The target is ribosome hibernation promoting factor from Planctomycetota.

Target sequence: MSARHGTLSETTQSKIHAKVEKLTRFFDRVKAIDVTVDLEHRDAPSVDIRVLAESKNDFVASEKAEELLTAVDAVIHKLEQQMRKHKEKIQDRHRSPGSRQPDSPDISEEASL

Starting antibody Fv, numbered sequentially along each chain: VH: QVQLQESGPGLVKPSETLSLTCTVSGFSIFGGLWHWVRQAPGKGLEWLGVIDDEGREGYNTPFTSRLTISVDTSKNQFSLKLSSVTAADTAVYYCAYLGLFQNTHWGQGTLVTVSS VL: EIVLTQSPDFQSVTPKEKVTITCRASLSEGSRLHWYQQKPDQSPKLLIKHASTLVSGIPSRFSGSGSGTDFTLTINSLEAEDAATYYCQQLYKYPLTFGQGTKLEIK

A model of the two together, with the target as the first chain:
Amino acid sequence: MSARHGTLSETTQSKIHAKVEKLTRFFDRVKAIDVTVDLEHRDAPSVDIRVLAESKNDFVASEKAEELLTAVDAVIHKLEQQMRKHKEKIQDRHRSPGSRQPDSPDISEEASL
Amino acid sequence: QVQLQESGPGLVKPSETLSLTCTVSGFSIFGGLWHWVRQAPGKGLEWLGVIDDEGREGYNTPFTSRLTISVDTSKNQFSLKLSSVTAADTAVYYCAYLGLFQNTHWGQGTLVTVSS
Amino acid sequence: EIVLTQSPDFQSVTPKEKVTITCRASLSEGSRLHWYQQKPDQSPKLLIKHASTLVSGIPSRFSGSGSGTDFTLTINSLEAEDAATYYCQQLYKYPLTFGQGTKLEIK
Repeated sequence: MSARHGTLSETTQSKIHAKVEKLTRFFDRVKAIDVTVDLEHRDAPSVDIRVLAESKNDFVASEKAEELLTAVDAVIHKLEQQMRKHKEKIQDRHRSPGSRQPDSPDISEEASL
Repeated sequence: QVQLQESGPGLVKPSETLSLTCTVSGFSIFGGLWHWVRQAPGKGLEWLGVIDDEGREGYNTPFTSRLTISVDTSKNQFSLKLSSVTAADTAVYYCAYLGLFQNTHWGQGTLVTVSS
Repeated sequence: EIVLTQSPDFQSVTPKEKVTITCRASLSEGSRLHWYQQKPDQSPKLLIKHASTLVSGIPSRFSGSGSGTDFTLTINSLEAEDAATYYCQQLYKYPLTFGQGTKLEIK
């Protein structure tokens, strides 16, 4: 994780890292997650997140918000959508019936695809 | 820094519900994935399930019908309920933060005995 | 589900000797594997994260290596305090799983 035009407290960095690790649940080929925070505009920090995958399937999203952690949440939700769409394309191409995860079918059926 | 502490009854009767709470201190439960793991006496570690701060949960396959994990963000806590317990559920139960990029953090563990 | 198989299950070791513990995954998991030490009546203690990254505060005699399916924990010059059970854990795919453990004893 890197910050531009400022620094982040250890507490804030830990919160961001914990939020970003939620993405590891959605894609099992994640090699790294790169987070860049830009504090140039103090009233509207921007967040860029890049998820690096083994198979050249990189996912990138960015957002600004009045609060840093709100921007982080927004970027995470954008990345979750991208990763779900990618997973659907792979499953559609194979038409495999056995790809369902038992840990979340009840909770987020509309969101898990 | 980050500290996790399990609490709940140490003795549960067969067929009843085992209930534990993990209190997180030194860090906000907002953000991250929060886990339960158990270890039967003299046995290995067994992952039970996970929850995030939005209440999205996931369970290990053998437990999908009996296990409920919940979160209470106002108390900075997450909880476990395991129904219809038997002697096979006797174990030390750990709450944990299992970071991939960050270090993992474990509670001290609490022994729950299932006995008449 | 990814099955992790550790070897050996048990080893009695002379102090100052080199110890090697292996963990084999049933599927390639890249480097998303942690190593833990657990002493009786204690929580697991993280030693190595990401297959090879030594955790701050852990003695440098501990090291990890491997990627994909074959992983190794090495203890150079074993000390008496290293008597414990060692576990590998994959964080690649849910459900998360642990190896069955390797118990080390001194002598």

Every structure and binding outcome here is a computed prediction, not an assay measurement.

## Design 1: VH position 101

We begin in CDR-H3 with F to Y at position 101 of VH, and the predicted effect is negative. The phenylalanine rests against target E21 and I33 and has a backbone hydrogen bond with E21. With tyrosine, the antibody cannot be placed reliably, perhaps because the added hydroxyl suits this spot poorly. The starting design remains our template, the best so far, on which the next edit is made.

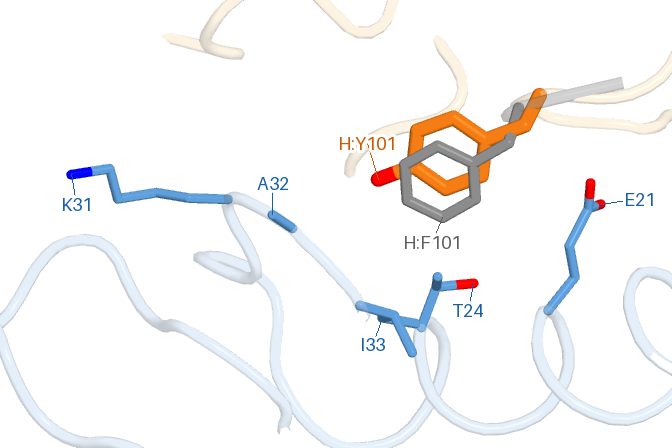
VH F to Y at position 101, with the old side chain gray, the new one orange, and target E21, T24, K31, A32 and I33 blue. Each close-up shows one of several predicted models, with close polar atoms joined by dashes; the text counts only contacts that most of the models share.

## Design 2: VL position 92

With Y to S at position 92 of VL, in CDR-L3, the modelled interaction gets stronger. The tyrosine leans on target R29, whereas serine only grazes D28 in the same target loop. These contacts don't explain the gain. Serine goes into the template.

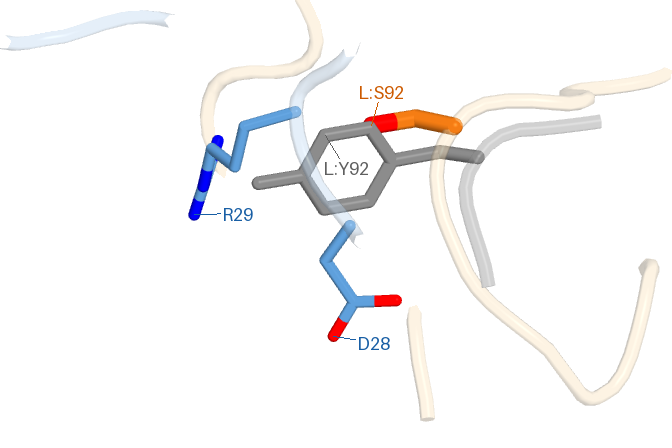
VL Y to S at position 92, beside target D28 and R29.

## Design 3: VL position 92

Next comes S to T at position 92 of VL, and the predicted effect is about neutral. The light touch on target D28 gives way to a hydrogen bond between the threonine's backbone and that of target R29. Such a bond doesn't use the extra methyl group, and we keep serine.

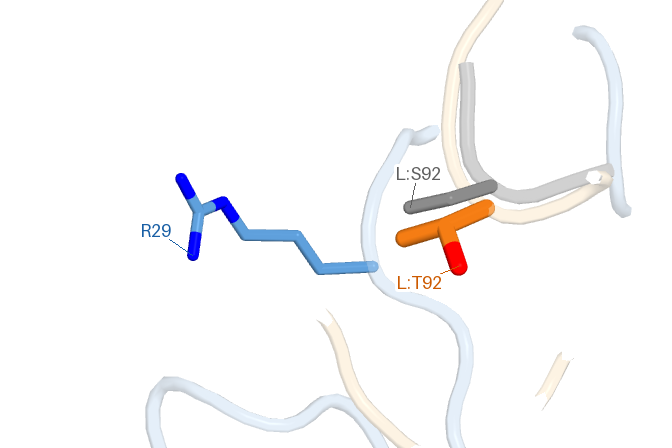
VL S to T at position 92, beside target R29.

## Design 4: VH position 54

In CDR-H2, E to R at position 54 of VH is expected to hurt badly. The glutamate forms a salt bridge with K22 on a target helix, and with arginine no dependable binding arrangement emerges. Reversing the charge probably turns attraction into repulsion, so glutamate stays.

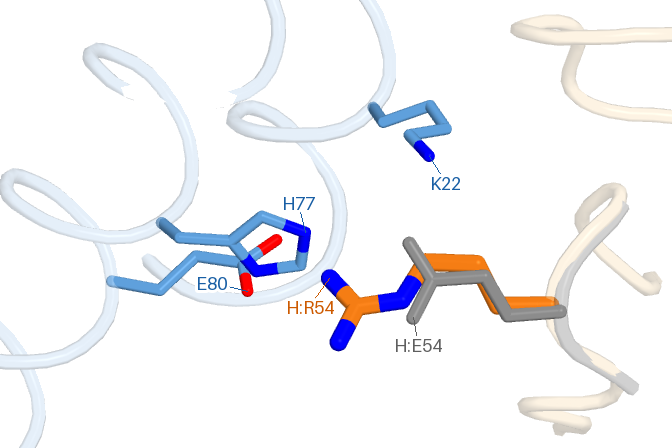
VH E to R at position 54, overlaid on the template's pose with target K22, H77 and E80.

## Design 5: VH position 99

Back in CDR-H3, G to A at position 99 of VH has a positive predicted effect. Glycine hardly reaches target E21, while alanine sits against it, suggesting that the methyl fills a small gap.

Elsewhere, VH G32 gains a backbone-to-backbone hydrogen bond with target A18, and VH F101 picks up target T24 and K31. VL R32 loses its hydrogen bond to the backbone of target V30. We carry alanine forward.

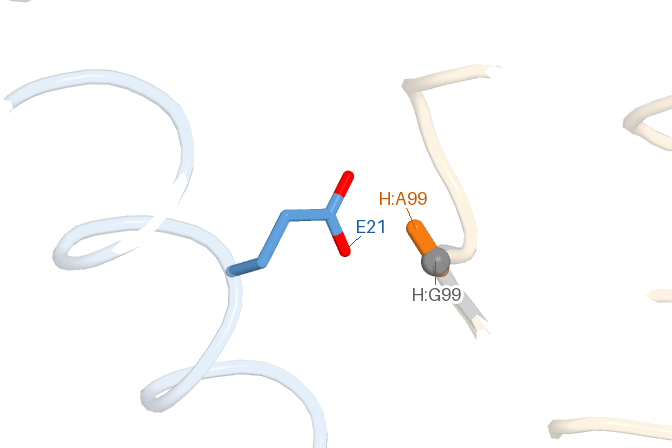
VH G to A at position 99, near target E21, with the old binder overlaid on the new pose.

## Design 6: VH position 31

Now take G to I at position 31 of VH, in CDR-H1: the modelled interaction gets much weaker. Glycine skims target A18 and K19, and isoleucine leaves the antibody's placement uncertain. A branched side chain may crowd the helix, or the loop may need glycine's flexibility. The template keeps glycine.

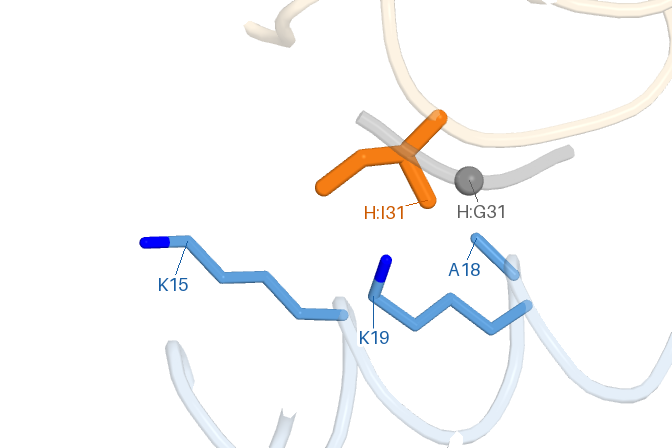
VH G to I at position 31, with target K15, A18 and K19.

## Design 7: VH position 99

For A to N at position 99 of VH, the predicted effect is strongly negative. Alanine lies against target E21, but asparagine yields no trustworthy complex. Its larger, polar side chain plausibly doesn't fit there, and alanine remains.

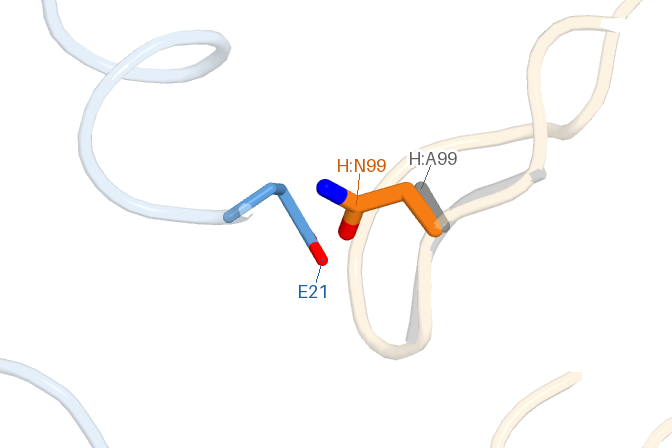
VH A to N at position 99, overlaid on the template's pose with target E21.

## Design 8: VH position 101

The edit F to H at position 101 of VH is expected to hurt a great deal. In this template, phenylalanine contacts target E21 and T24 on the helix, plus V30, K31, A32 and I33 in the following loop and strand. With histidine, the binding geometry is unresolved. A smaller, more polar ring probably fills this space less well, so the template stands.

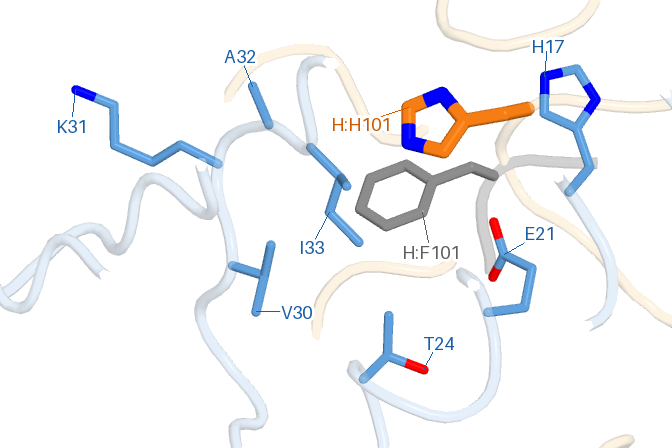
VH F to H at position 101, among target H17, E21, T24 and V30 through I33.

## Design 9: VH position 53

After D to N at position 53 of VH, in CDR-H2, the modelled interaction gets far weaker. Aspartate makes a salt bridge with target K22, and the asparagine variant has no reliable placement. Because the two side chains are nearly the same shape, the lost charge is the likely cause. We keep aspartate.

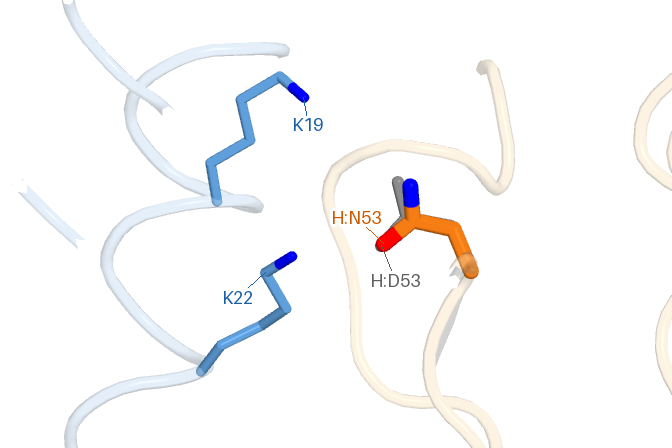
VH D to N at position 53, overlaid on the template's pose with target K19 and K22.

## Design 10: VH position 101

Here F to Y at position 101 of VH returns on the current template, and its predicted effect is strongly negative. Phenylalanine nestles between the target's helix and its V30 to I33 stretch, while tyrosine again gives no credible arrangement. Taken with histidine, this suggests that the site prefers a ring without polar groups. Phenylalanine stays.

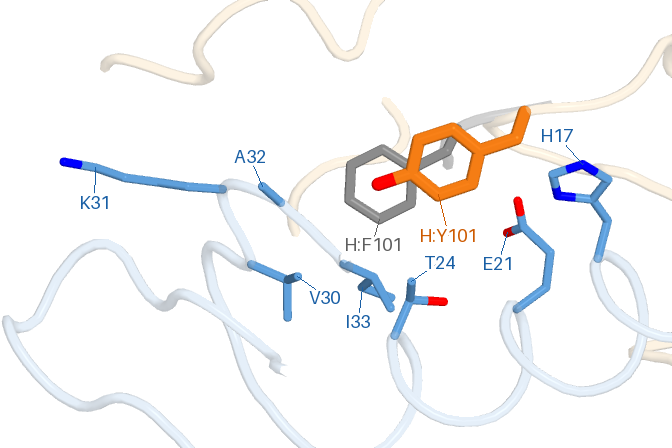
VH F to Y at position 101, among target H17, E21, T24 and V30 through I33.

## Design 11: VH position 102

Next door in CDR-H3, Q to S at position 102 of VH is expected to hurt. Both residues have a backbone hydrogen bond with target E21, but only glutamine also lies against target H17 and E21. Serine seems too short to cover that surface, so we retain glutamine.

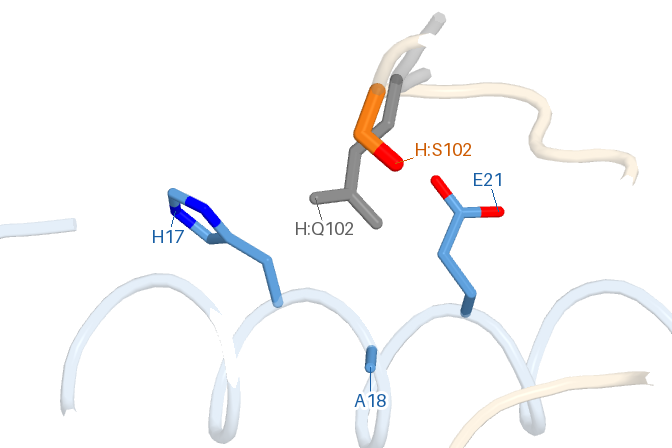
VH Q to S at position 102, with target H17, A18 and E21.

## Design 12: VL position 32

Over in CDR-L1, R to Y at position 32 of VL leaves the modelled interaction about the same. Arginine touches target D28 and R29 and forms a salt bridge with target E54, though it sits near the like charge of R29.

Tyrosine contacts target R29, V30, K31 and E54, with hydrogen bonds to E54 and the R29 backbone. Elsewhere, VH R56 is no longer close to the like charge of target R84. The lost salt bridge and these changes may cancel out, and the template keeps arginine.

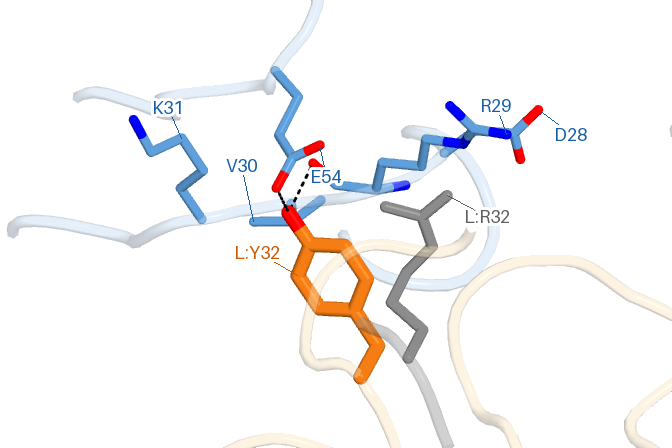
VL R to Y at position 32, with target D28 through K31 and E54.

## Design 13: VH position 58

The predicted effect of G to F at position 58 of VH, in CDR-H2, is sharply negative. Glycine just brushes target R25, and with phenylalanine we cannot say where the antibody sits. There may be no room for a ring, so glycine remains.

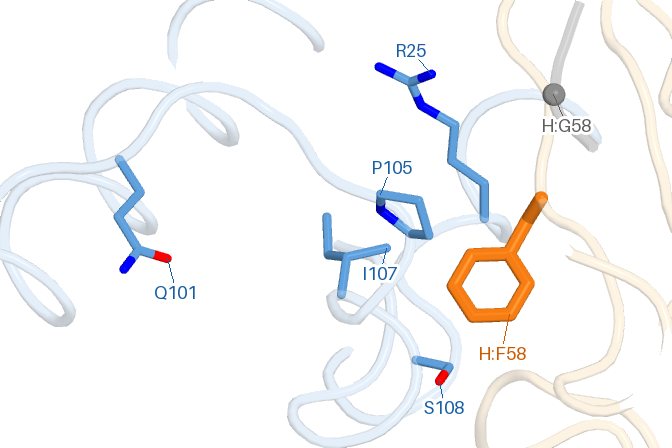
VH G to F at position 58, with target R25, Q101, P105, I107 and S108.

## Design 14: VH position 57

One residue back, E to D at position 57 of VH is expected to help. Either residue has a backbone hydrogen bond with target R25, but the antibody shifts. VH V50 now meets target R25, and VL R32 settles against target E54 and regains its hydrogen bond to the target V30 backbone. VH F27 loses contact with target S14.

The benefit may come from this repositioning, since the charge is unchanged. Aspartate joins the template.

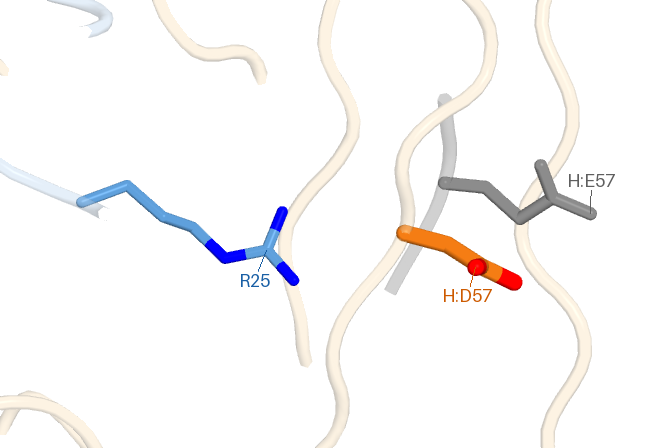
VH E to D at position 57, beside target R25.

## Design 15: VH position 56

With R to E at position 56 of VH, also in CDR-H2, the modelled interaction gets much weaker. Arginine, although near the positive target K22, lies against target F26 and forms a salt bridge with target E80. Glutamate gives up those contacts, keeps the backbone hydrogen bond with target R25 and adds a salt bridge to it.

The antibody also moves, bringing VH F27 back to target S14. Apparently these gains cannot replace the F26 and E80 contacts, and arginine stays.

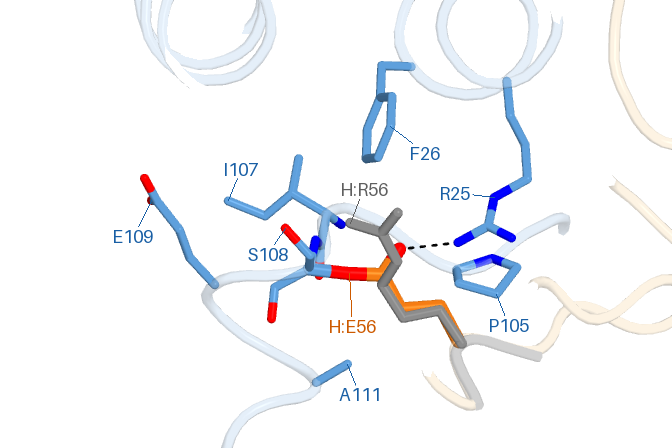
VH R to E at position 56, with the old binder overlaid on the new pose and target residues including R25 and F26.

## Design 16: VH position 99

Changing A to L at position 99 of VH is expected to hurt severely. Alanine fits against target E21, whereas leucine gives no convincing complex. Leucine is nonpolar, so size could explain both this result and the one for asparagine. We keep alanine.

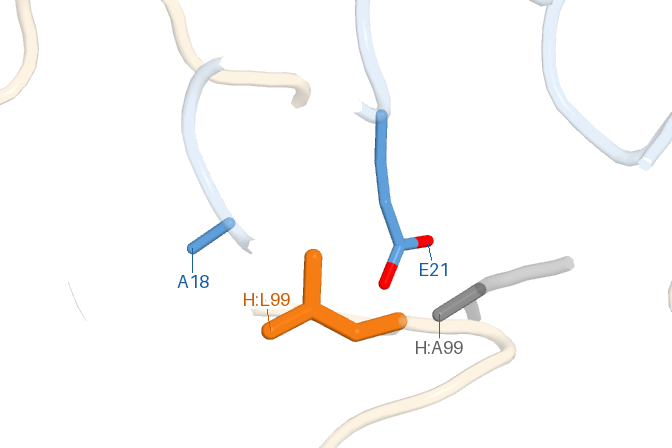
VH A to L at position 99, with target A18 and E21.

## Design 17: VH position 57

For D to T at position 57 of VH, the modelled interaction gets far weaker. Aspartate has its backbone hydrogen bond with target R25, and threonine leaves the placement in doubt. That bond alone doesn't explain the drop, though lost charge or added branching might. Aspartate remains.

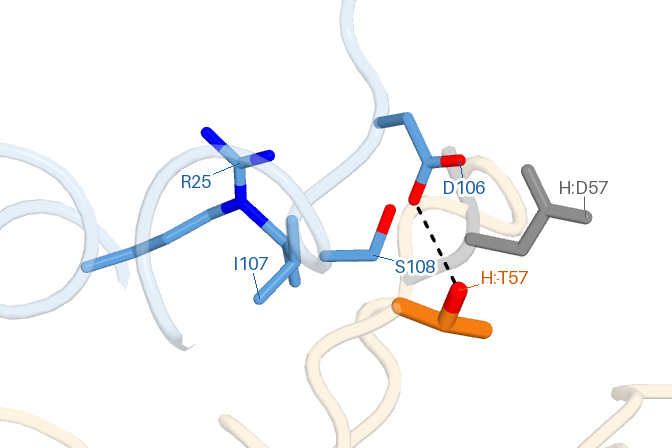
VH D to T at position 57, with target R25, D106, I107 and S108.

## Design 18: VH position 99

The edit A to V at position 99 of VH has a large negative predicted effect. Alanine's contact with target E21 gives way to a complex too uncertain to interpret. Even valine appears too bulky, and the template is unchanged.

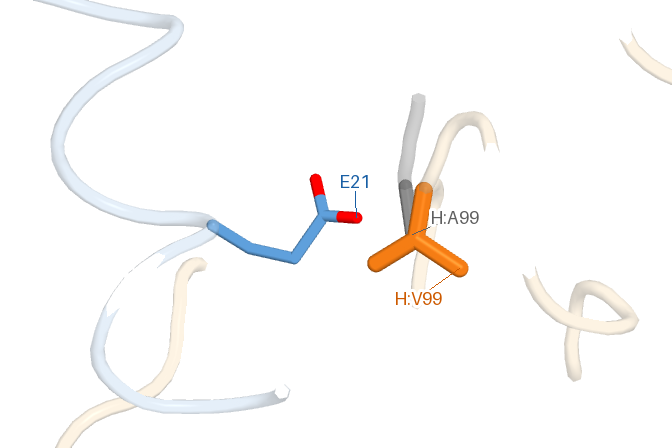
VH A to V at position 99, overlaid on the template's pose with target E21.

## What the predictions favor

The best overall is design 14, which carries Y to S at position 92 of VL, G to A at position 99 of VH, and E to D at position 57 of VH. Its interface is modelled with confidence, and its predicted interaction is far stronger than the starting design's.

Its sequence: VH: QVQLQESGPGLVKPSETLSLTCTVSGFSIFGGLWHWVRQAPGKGLEWLGVIDDEGRDGYNTPFTSRLTISVDTSKNQFSLKLSSVTAADTAVYYCAYLALFQNTHWGQGTLVTVSS VL: EIVLTQSPDFQSVTPKEKVTITCRASLSEGSRLHWYQQKPDQSPKLLIKHASTLVSGIPSRFSGSGSGTDFTLTINSLEAEDAATYYCQQLSKYPLTFGQGTKLEIK

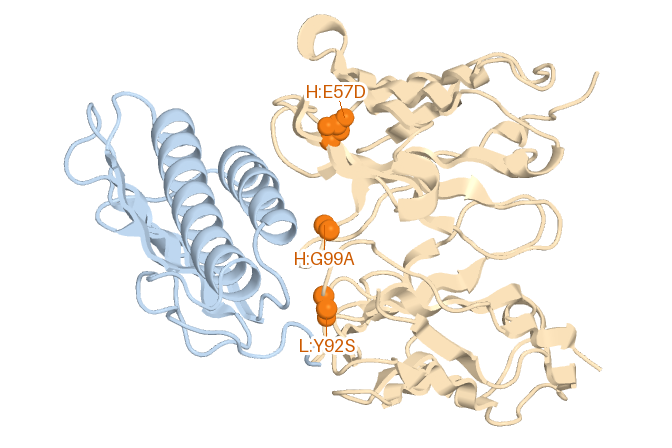
The whole final complex, with the target pale blue, the binder pale orange, and side chains that differ from the start as orange spheres.

So what does this target want? Around target E21, the predictions favor a closely fitted CDR-H3: alanine at VH 99, a nonpolar phenylalanine ring at VH 101, and glutamine's reach at VH 102. VH L100, F101 and Q102 also have backbone hydrogen bonds with E21.

In CDR-H2, they favor complementary charges, with acidic VH D53 and E54 facing target K22, and VH R56 reaching target E80 and F26. At VH 57, beside target R25, aspartate is preferred to glutamate and especially to threonine.

The light chain looks more tolerant along the target's D28 to V30 loop. At VL 92 the predictions favor a small residue, serine or threonine, over tyrosine, while at VL 32 arginine and tyrosine fare alike.

They argue against removing or reversing the CDR-H2 charges, putting a polar ring at VH 101, or shortening VH 102. They also argue against bulk where the fit seems tight: keep glycine at VH 31 and 58, and go no larger than alanine at VH 99.